# Nanobody variants against a bacterial DUF2493 domain-containing protein

Target, a bacterial DUF2493 domain-containing protein: MRILITGATTWHDDEAIRRELSKLGRAGTVVTGDTPGIDALAISVARELGFEVVPMKKNRADYRAFPGEGWKGLNVRMLETGVDLVLAFHADFDTPGCARGTRHAVELAQSAGIEVRVCRS

Starting nanobody, numbered sequentially along its chain: EVQLVESGGGLVQPGGSLRLSCAASGRISSINLMAWYRQAPGKGRELVAGILRNGIKFYADSVKGRFTISRDNAKNTLYLQMNSLRPEDTAVYYCVARRRPPGGDDGVGDSAFDYWGQGTLVTVSS

Here is the predicted structure of the unmutated complex.
């Protein structure tokens, strides 16, 4: 099972991440981006729980595909790895103008019928 | 060893519609991402829309809600339905394809796409 974890660069609640990963009932592979907050916490928590972790960074091809918006390219590449579940952690997910990167990843996943779980708190 | 041939371009009035097609042939079983790029006169290339083999679709903000990308796996054909066309949509449209994510495990393919078609011209003019 391959899980994309995404969310706020300001996310600090590692217990929320631990709770959601523990619900899966088994270890798997966690894919993350390269930002502070959610990505850094997700790497630490997932390893603690025995998941394989694949952190991914924005690269030149992301910026060539999406000039000025390499984060969109990274979201596509993370999902391209074969993601089965998206866990999104963002307090402001429902606030217009906020959570652009998280919402982009969620919308991409939903377009293909990939299960998404949003944790706002 | 992958060939991409676009068709369906032409002249259309503002507000009109066109449907672009891209026939893929050759060693296509490993193609994971297909997309449309466009290049207007005097401008750089820009991504319009893309579709992954697993059905994930994405669009440039400038075309979201007006264009629809789709893929017919049986015919190995990529489509772009373009509605509500505007003069700023005037461009040469290129079909493009990629086998695997750039910057994956081995770092091969610093380019965004491995294969490019020759392009089809879309002109939107009153």
């Amino acid at each position: 099972m391959r899980i994309l974890i995404t969310g706020a660069t300001t996310w600090h609640d590692d217990e929320a991440i631990r709770r959601e990963l523990s619900k899966l009932g088994r270890a798997g592979t966690v894919v993350t981006g390269d930002t502070p907050g959610i990505d850094a916490l997700a790497i630490s928590v997932a390893r603690e729980l025995g998941f394989e972790v694949v952190p991914m960074k924005k690269n030149r091809a992301d910026y060539r595909a999406f000039p000025g918006e390499g984060w969109k390219g990274l979201n596509v590449r993370m999902l391209e790895t074969g993601v089965d579940l998206v866990l999104a952690f963002h307090a402001d997910f429902d606030t217009p103008g906020c959570a652009r990167g998280t919402r982009h990843a969620v919308e991409l996943a939903q377009s293909a019928g990939i299960e998404v779980r949003v944790c706002r708190s | 060893e992958v060939q991409l041939v676009e068709s369906g371009g032409g002249l259309v009035q503002p507000g009109g519609s066109l449907r672009l097609s891209c026939a893929a042939s050759g060693r296509i079983s490993s193609i994971n991402l297909m997309a449309w790029y466009r290049q207007a006169p005097g401008k750089g290339r820009e991504l319009v829309a893309g579709i992954l083999r697993n059905g994930i679709k994405f669009y440039a903000d400038s075309v979201k809600g007006r264009f629809t990308i789709s893929r017919d796996n049986a015919k190995n054909t990529l489509y772009l339905q373009m509605n509500s066309l505007r003069p700023e949509d005037t461009a040469v449209y290129y079909c493009v394809a990629r086998r695997r994510p750039p910057g994956g495990d081995d770092g091969v393919g610093d380019s965004a796409f491995d294969y490019w078609g020759q392009g089809t011209l879309v002109t939107v003019s009153s």

All structures and binding outcomes here were computed, and none was measured in an experiment.

1. The first variant combined P102D and D110I in the binder's CDR3 and was predicted to bind more weakly than the starting design, which remained the template (the best design so far). Pro102 had no steady contact, but Asp110 had formed a salt bridge with target Arg60 and a backbone hydrogen bond to target Arg64. Isoleucine cannot pair with a positive charge, which may explain the loss. The variant could not be placed reliably on the target, so its own contacts were unknown.

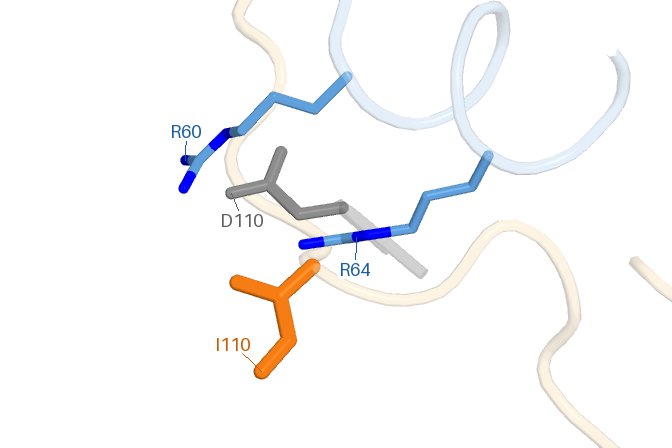
Binder D110I with target Arg60 and Arg64, the old side chain in gray, the new one in orange and the target residues in blue. The close-ups each come from a single predicted structure, whose polar contacts are dashed; the text counts only contacts that most of the models share.

2. With L52K and I56Y in CDR2, the nanobody was predicted to bind much more weakly. In the template, Leu52 lay against target Glu80, and Ile56 sat on a hydrophobic patch of target Leu79, Leu108 and Ala112. No trustworthy complex emerged. Tyrosine may have been too bulky for that patch, and any attraction between the new lysine and Glu80 did not rescue the pair.

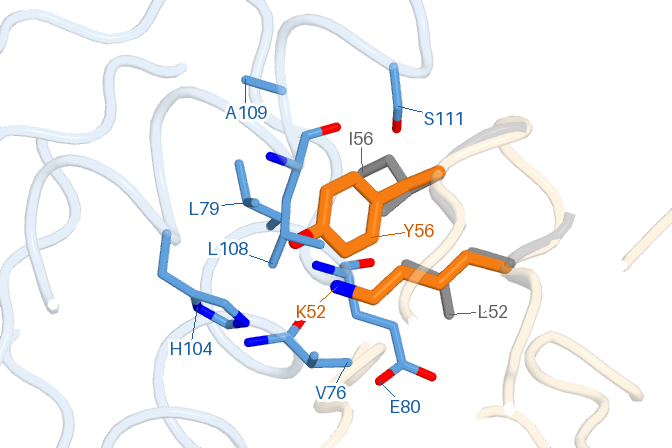
Binder I56Y and L52K laid onto the template's pose, with target residues including Leu79, Glu80 and Leu108.

3. The CDR3 replacements V108L and S111D gave a variant predicted to bind more weakly, with no dependable binding geometry. Binder Val108 had made no lasting contact, and binder Ser111 had only grazed target Ala61 and Arg64. Such sparse contacts did not explain the result.

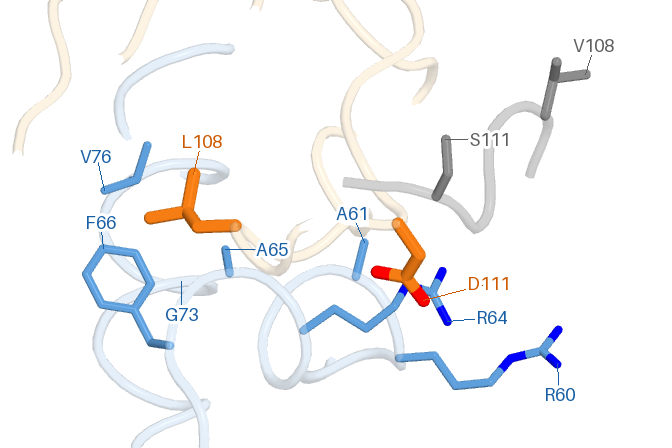
Binder V108L and S111D laid onto the template's pose, with target residues including Arg60, Ala61 and Arg64.

4. F58W in CDR2 came with P102L in CDR3, and this variant was predicted to bind far more weakly. Binder Phe58 had rested against target Phe66 and Val76, a nonpolar surface well suited to a phenyl ring, while Pro102 had no regular partner. Tryptophan may have fitted less well, or losing proline may have loosened the loop. The modelled complex was too uncertain to tell.

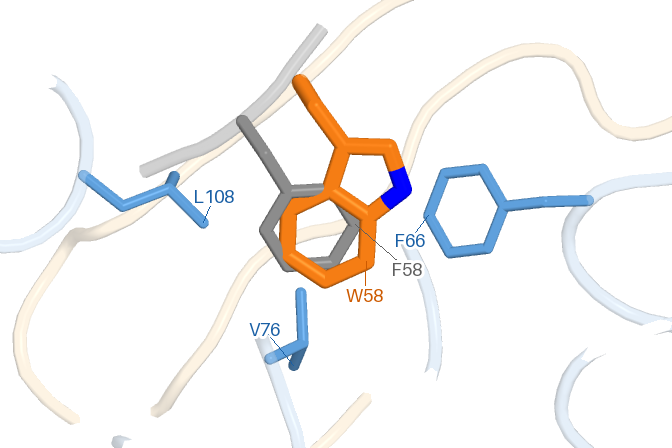
Binder F58W with target Phe66, Val76 and Leu108.

5. A variant carrying L33Y in CDR1 and L52N in CDR2 was predicted to bind much more weakly and could not be positioned with confidence. Both leucines had met target Glu80, Leu33 lightly and Leu52 more fully. Glutamate has a nonpolar stem beneath its charge, and the smaller, polar asparagine may have covered it poorly, although crowding by tyrosine was also possible.

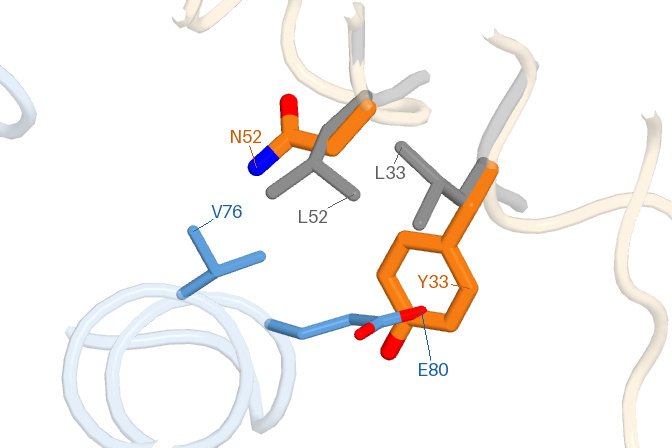
Binder L52N and L33Y laid onto the template's pose, with target Val76 and Glu80.

6. After G55A in CDR2 and D110G in CDR3, the binder was predicted to bind more weakly, and its placement was uncertain. Gly55 had brushed target Ser111 and Ala112, while Asp110 had engaged target Arg60 and Arg64. Glycine, like isoleucine in variant 1, removed the negative charge at position 110. Both results suggested that this charge mattered, though neither tested it alone.

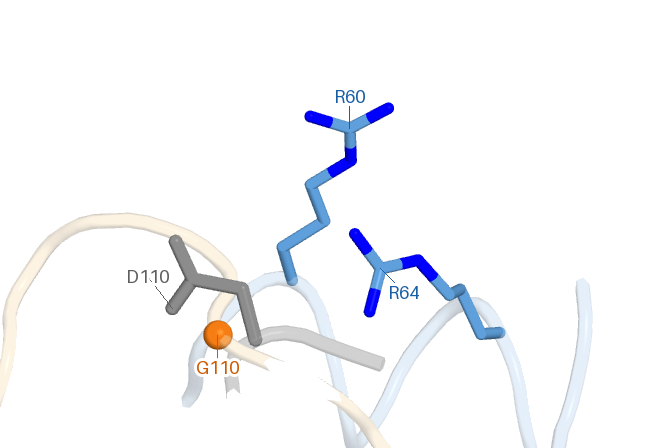
Binder D110G with target Arg60 and Arg64.

7. Pairing K57I in CDR2 with S111D in CDR3 produced a variant predicted to bind more tightly, and it became the template. Ile57, like the lysine before it, only skimmed target Leu108 and Ser111. Binder Asp111 lost the serine's faint contacts with target Ala61 and Arg64. Elsewhere, binder Asn32 gained a hydrogen bond to the backbone of target Glu80, so the benefit may have been indirect. S111D had also appeared in variant 3, a reminder that a pair's outcome need not apply to each member.

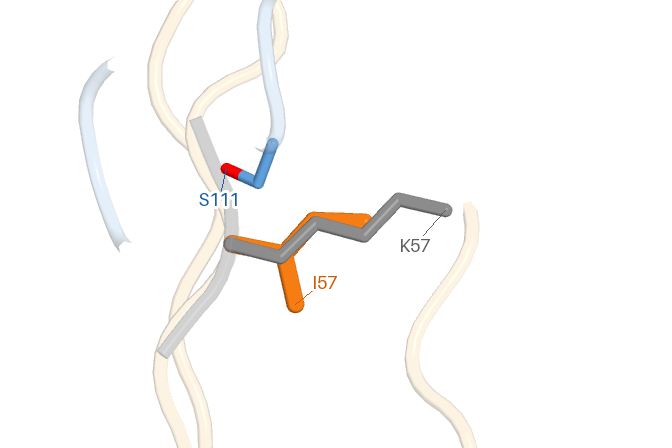
Binder K57I with target Ser111.

8. N32S in CDR1 and G109Q in CDR3 followed, and the variant was predicted to bind more tightly, so both were carried forward. Asn32 had hydrogen-bonded to the side chain and backbone of target Glu80. The shorter serine kept the side-chain bond and settled against that residue. Gly109 had lightly touched target Arg64, whereas Gln109 grazed target Arg60. Binder Asn54 also gained a hydrogen bond to the backbone of target Leu79, perhaps reflecting a closer fit along that helix.

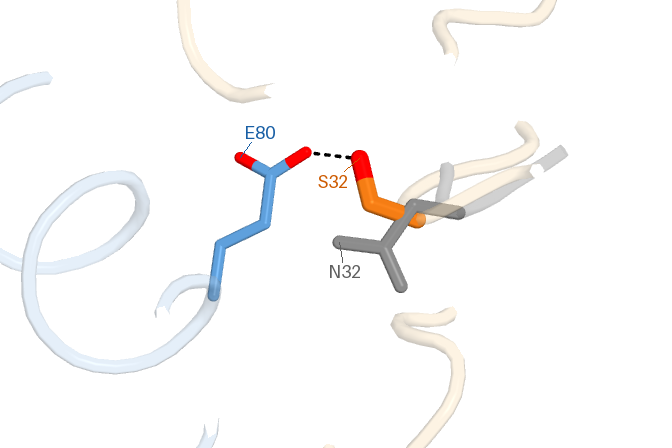
Binder N32S with target Glu80.

9. With F58W in CDR2 and G104Q in CDR3, the nanobody was predicted to bind more weakly than the new template. Trp58 still lay against target Phe66 and Val76. Gly104 had scarcely reached target Asn59, while Gln104 pressed against target Met56 and Lys57 and hydrogen-bonded to the latter's backbone. The contacts did not account for the decline: adding interactions was no guarantee of a better prediction.

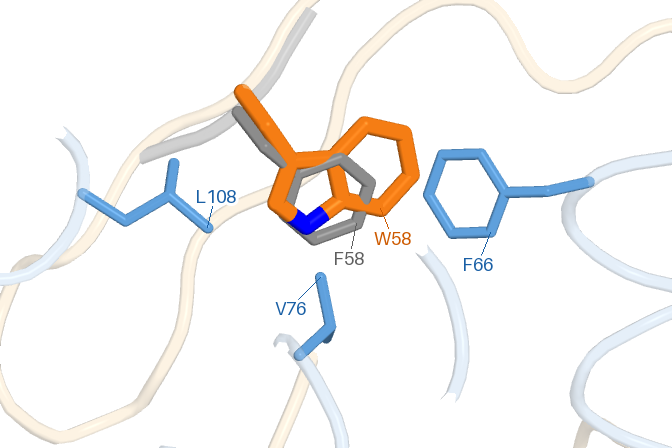
Binder F58W with target Phe66, Val76 and Leu108.

10. The same positions took F58Q and G104L, giving a variant predicted to bind far more weakly, without a reliable bound arrangement. Gly104 had offered only its marginal contact with target Asn59. Glutamine put a polar amide in place of the ring that had met target Phe66 and Val76, so lost hydrophobic packing was a plausible cause.

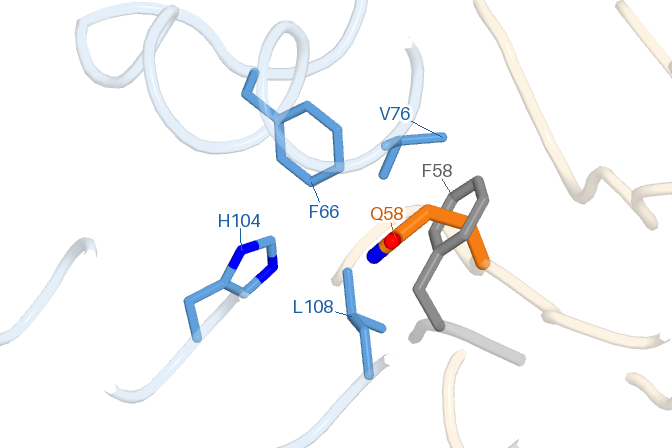
Binder F58Q with target Phe66, Val76, His104 and Leu108.

11. G55F and F58Y, both in CDR2, yielded a variant predicted to bind much more weakly. Its contacts could not be read with confidence. Gly55 had sat just within reach of target Ala112, where a large ring may not have fitted, and glycine also permits backbone turns that other residues resist. Tyrosine kept the ring at position 58 but added a hydroxyl that may have been poorly accommodated beside target Phe66 and Val76.

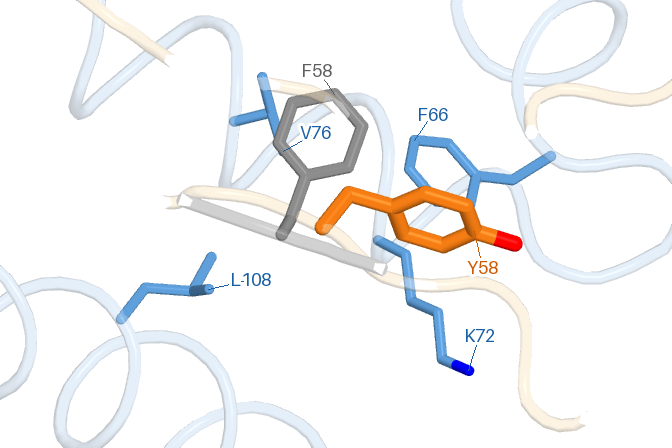
Binder F58Y laid onto the template's pose, with target Phe66, Lys72, Val76 and Leu108.

12. The variant with L33I in CDR1 and I56F in CDR2 was predicted to bind far more weakly and found no convincing position on the target. In the template, Leu33 leaned on target Glu80, and Ile56 nestled among target Leu79, Leu108, Ala112 and Ile114. Both replacements preserved hydrophobicity, which pointed to shape as the problem. As in variant 2, an aromatic ring at position 56 may have been too large.

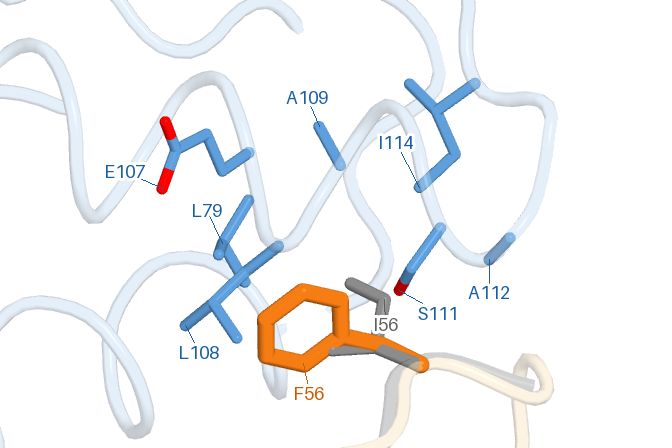
Binder I56F laid onto the template's pose, with target residues including Leu79, Leu108, Ala112 and Ile114.

13. Given G55L in CDR2 and G107E in CDR3, the binder was predicted to bind much more weakly, and no dependable complex was obtained. Gly55 had made slight contact with target Ala112, and Gly107 with target Arg60. Glutamate near arginine might seem favorable, but either glycine may have been needed for its small size or backbone freedom.

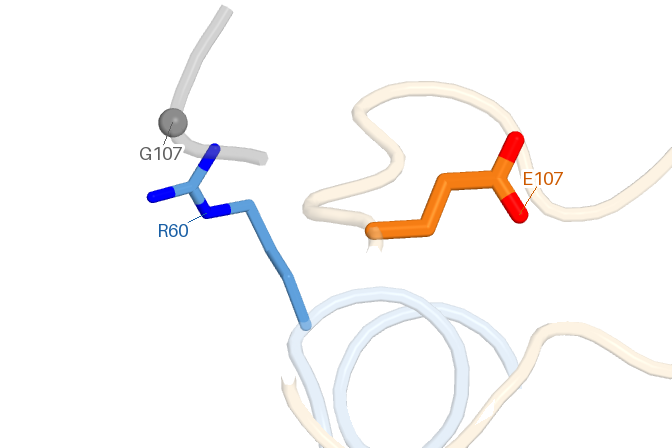
Binder G107E laid onto the template's pose, with target Arg60.

14. S32T in CDR1 and D106I in CDR3 made a variant predicted to bind more tightly, which took over as the template. Thr32 retained serine's hydrogen bond and packing with target Glu80 while adding a methyl group. Position 106 had no steady contact before or after, and a salt bridge that binder Asp111 had by then formed with target Arg64 was lost. The contacts offered no clear reason for the gain.

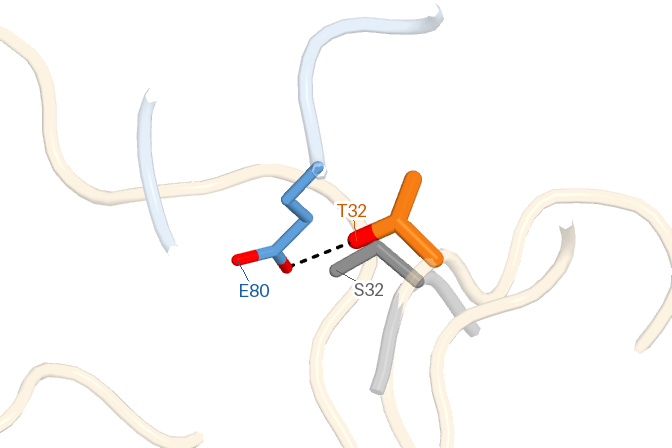
Binder S32T with target Glu80.

15. Combining F58S in CDR2 with V108S in CDR3 gave a variant predicted to bind far more weakly, with its orientation on the target unresolved. Binder Val108 had only brushed target Arg60 and Arg64, whereas Phe58 had covered target Phe66 and Val76. A small, polar serine probably could not stand in for that ring.

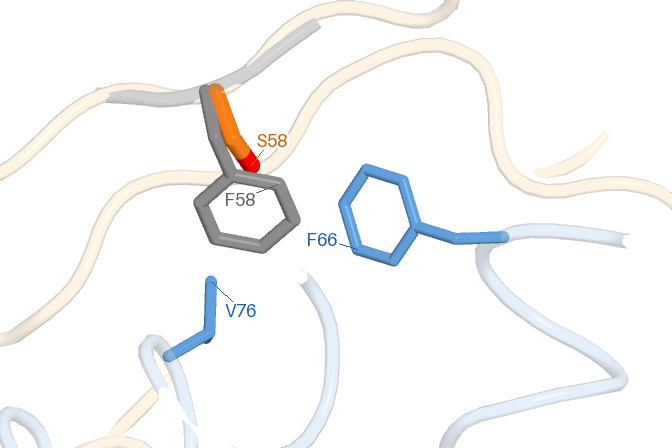
Binder F58S laid onto the template's pose, with target Phe66 and Val76.

Variant 14 was the best design overall. It differed from the start by N32T, K57I, D106I, G109Q and S111D, had a confidently modelled interface, and was predicted to bind much more tightly than the starting nanobody.

Final sequence: EVQLVESGGGLVQPGGSLRLSCAASGRISSITLMAWYRQAPGKGRELVAGILRNGIIFYADSVKGRFTISRDNAKNTLYLQMNSLRPEDTAVYYCVARRRPPGGDIGVQDDAFDYWGQGTLVTVSS

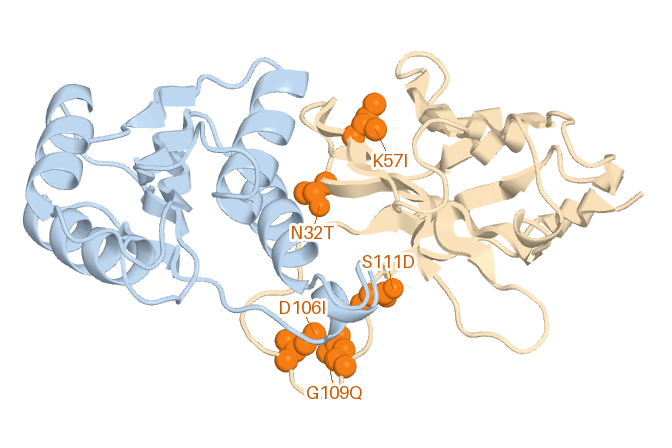
The whole final complex, with the target in pale blue, the binder in pale orange and the side chains that differ from the start as orange spheres.

Against this target, the predictions favored closely fitting nonpolar side chains in CDR2. Binder Ile56 occupied the patch of target Leu79, Leu108, Ala112 and Ile114, and binder Phe58 met target Phe66 and Val76, with framework Leu47 alongside on target Ala65 and Phe66. Around target Glu80, they favored mixed chemistry from the binder: a small hydroxyl-bearing residue at 32, a salt bridge from Arg98, and packing from Leu33, Leu52 and Pro101.

Polar contacts completed the modelled interface. Binder Asp110 paired with target Arg64, having begun with Arg60, and framework Asp61 paired with target Lys72 despite lying near the like charge of target Glu69. Hydrogen bonds involving backbone atoms linked binder Asn54, Pro102 and Gly104 to target Leu79, Arg77 and Asn59, respectively.

The predictions disfavored binder variants that put an aromatic ring at 56, removed the acid at 110, or replaced Leu33, Leu52, Gly55, Phe58, Pro102 or Gly104. Because replacements always came in pairs, each preference remained an inference. The most consistent was to keep phenylalanine at 58, since variants with larger, smaller or more polar residues there were all predicted to bind more weakly.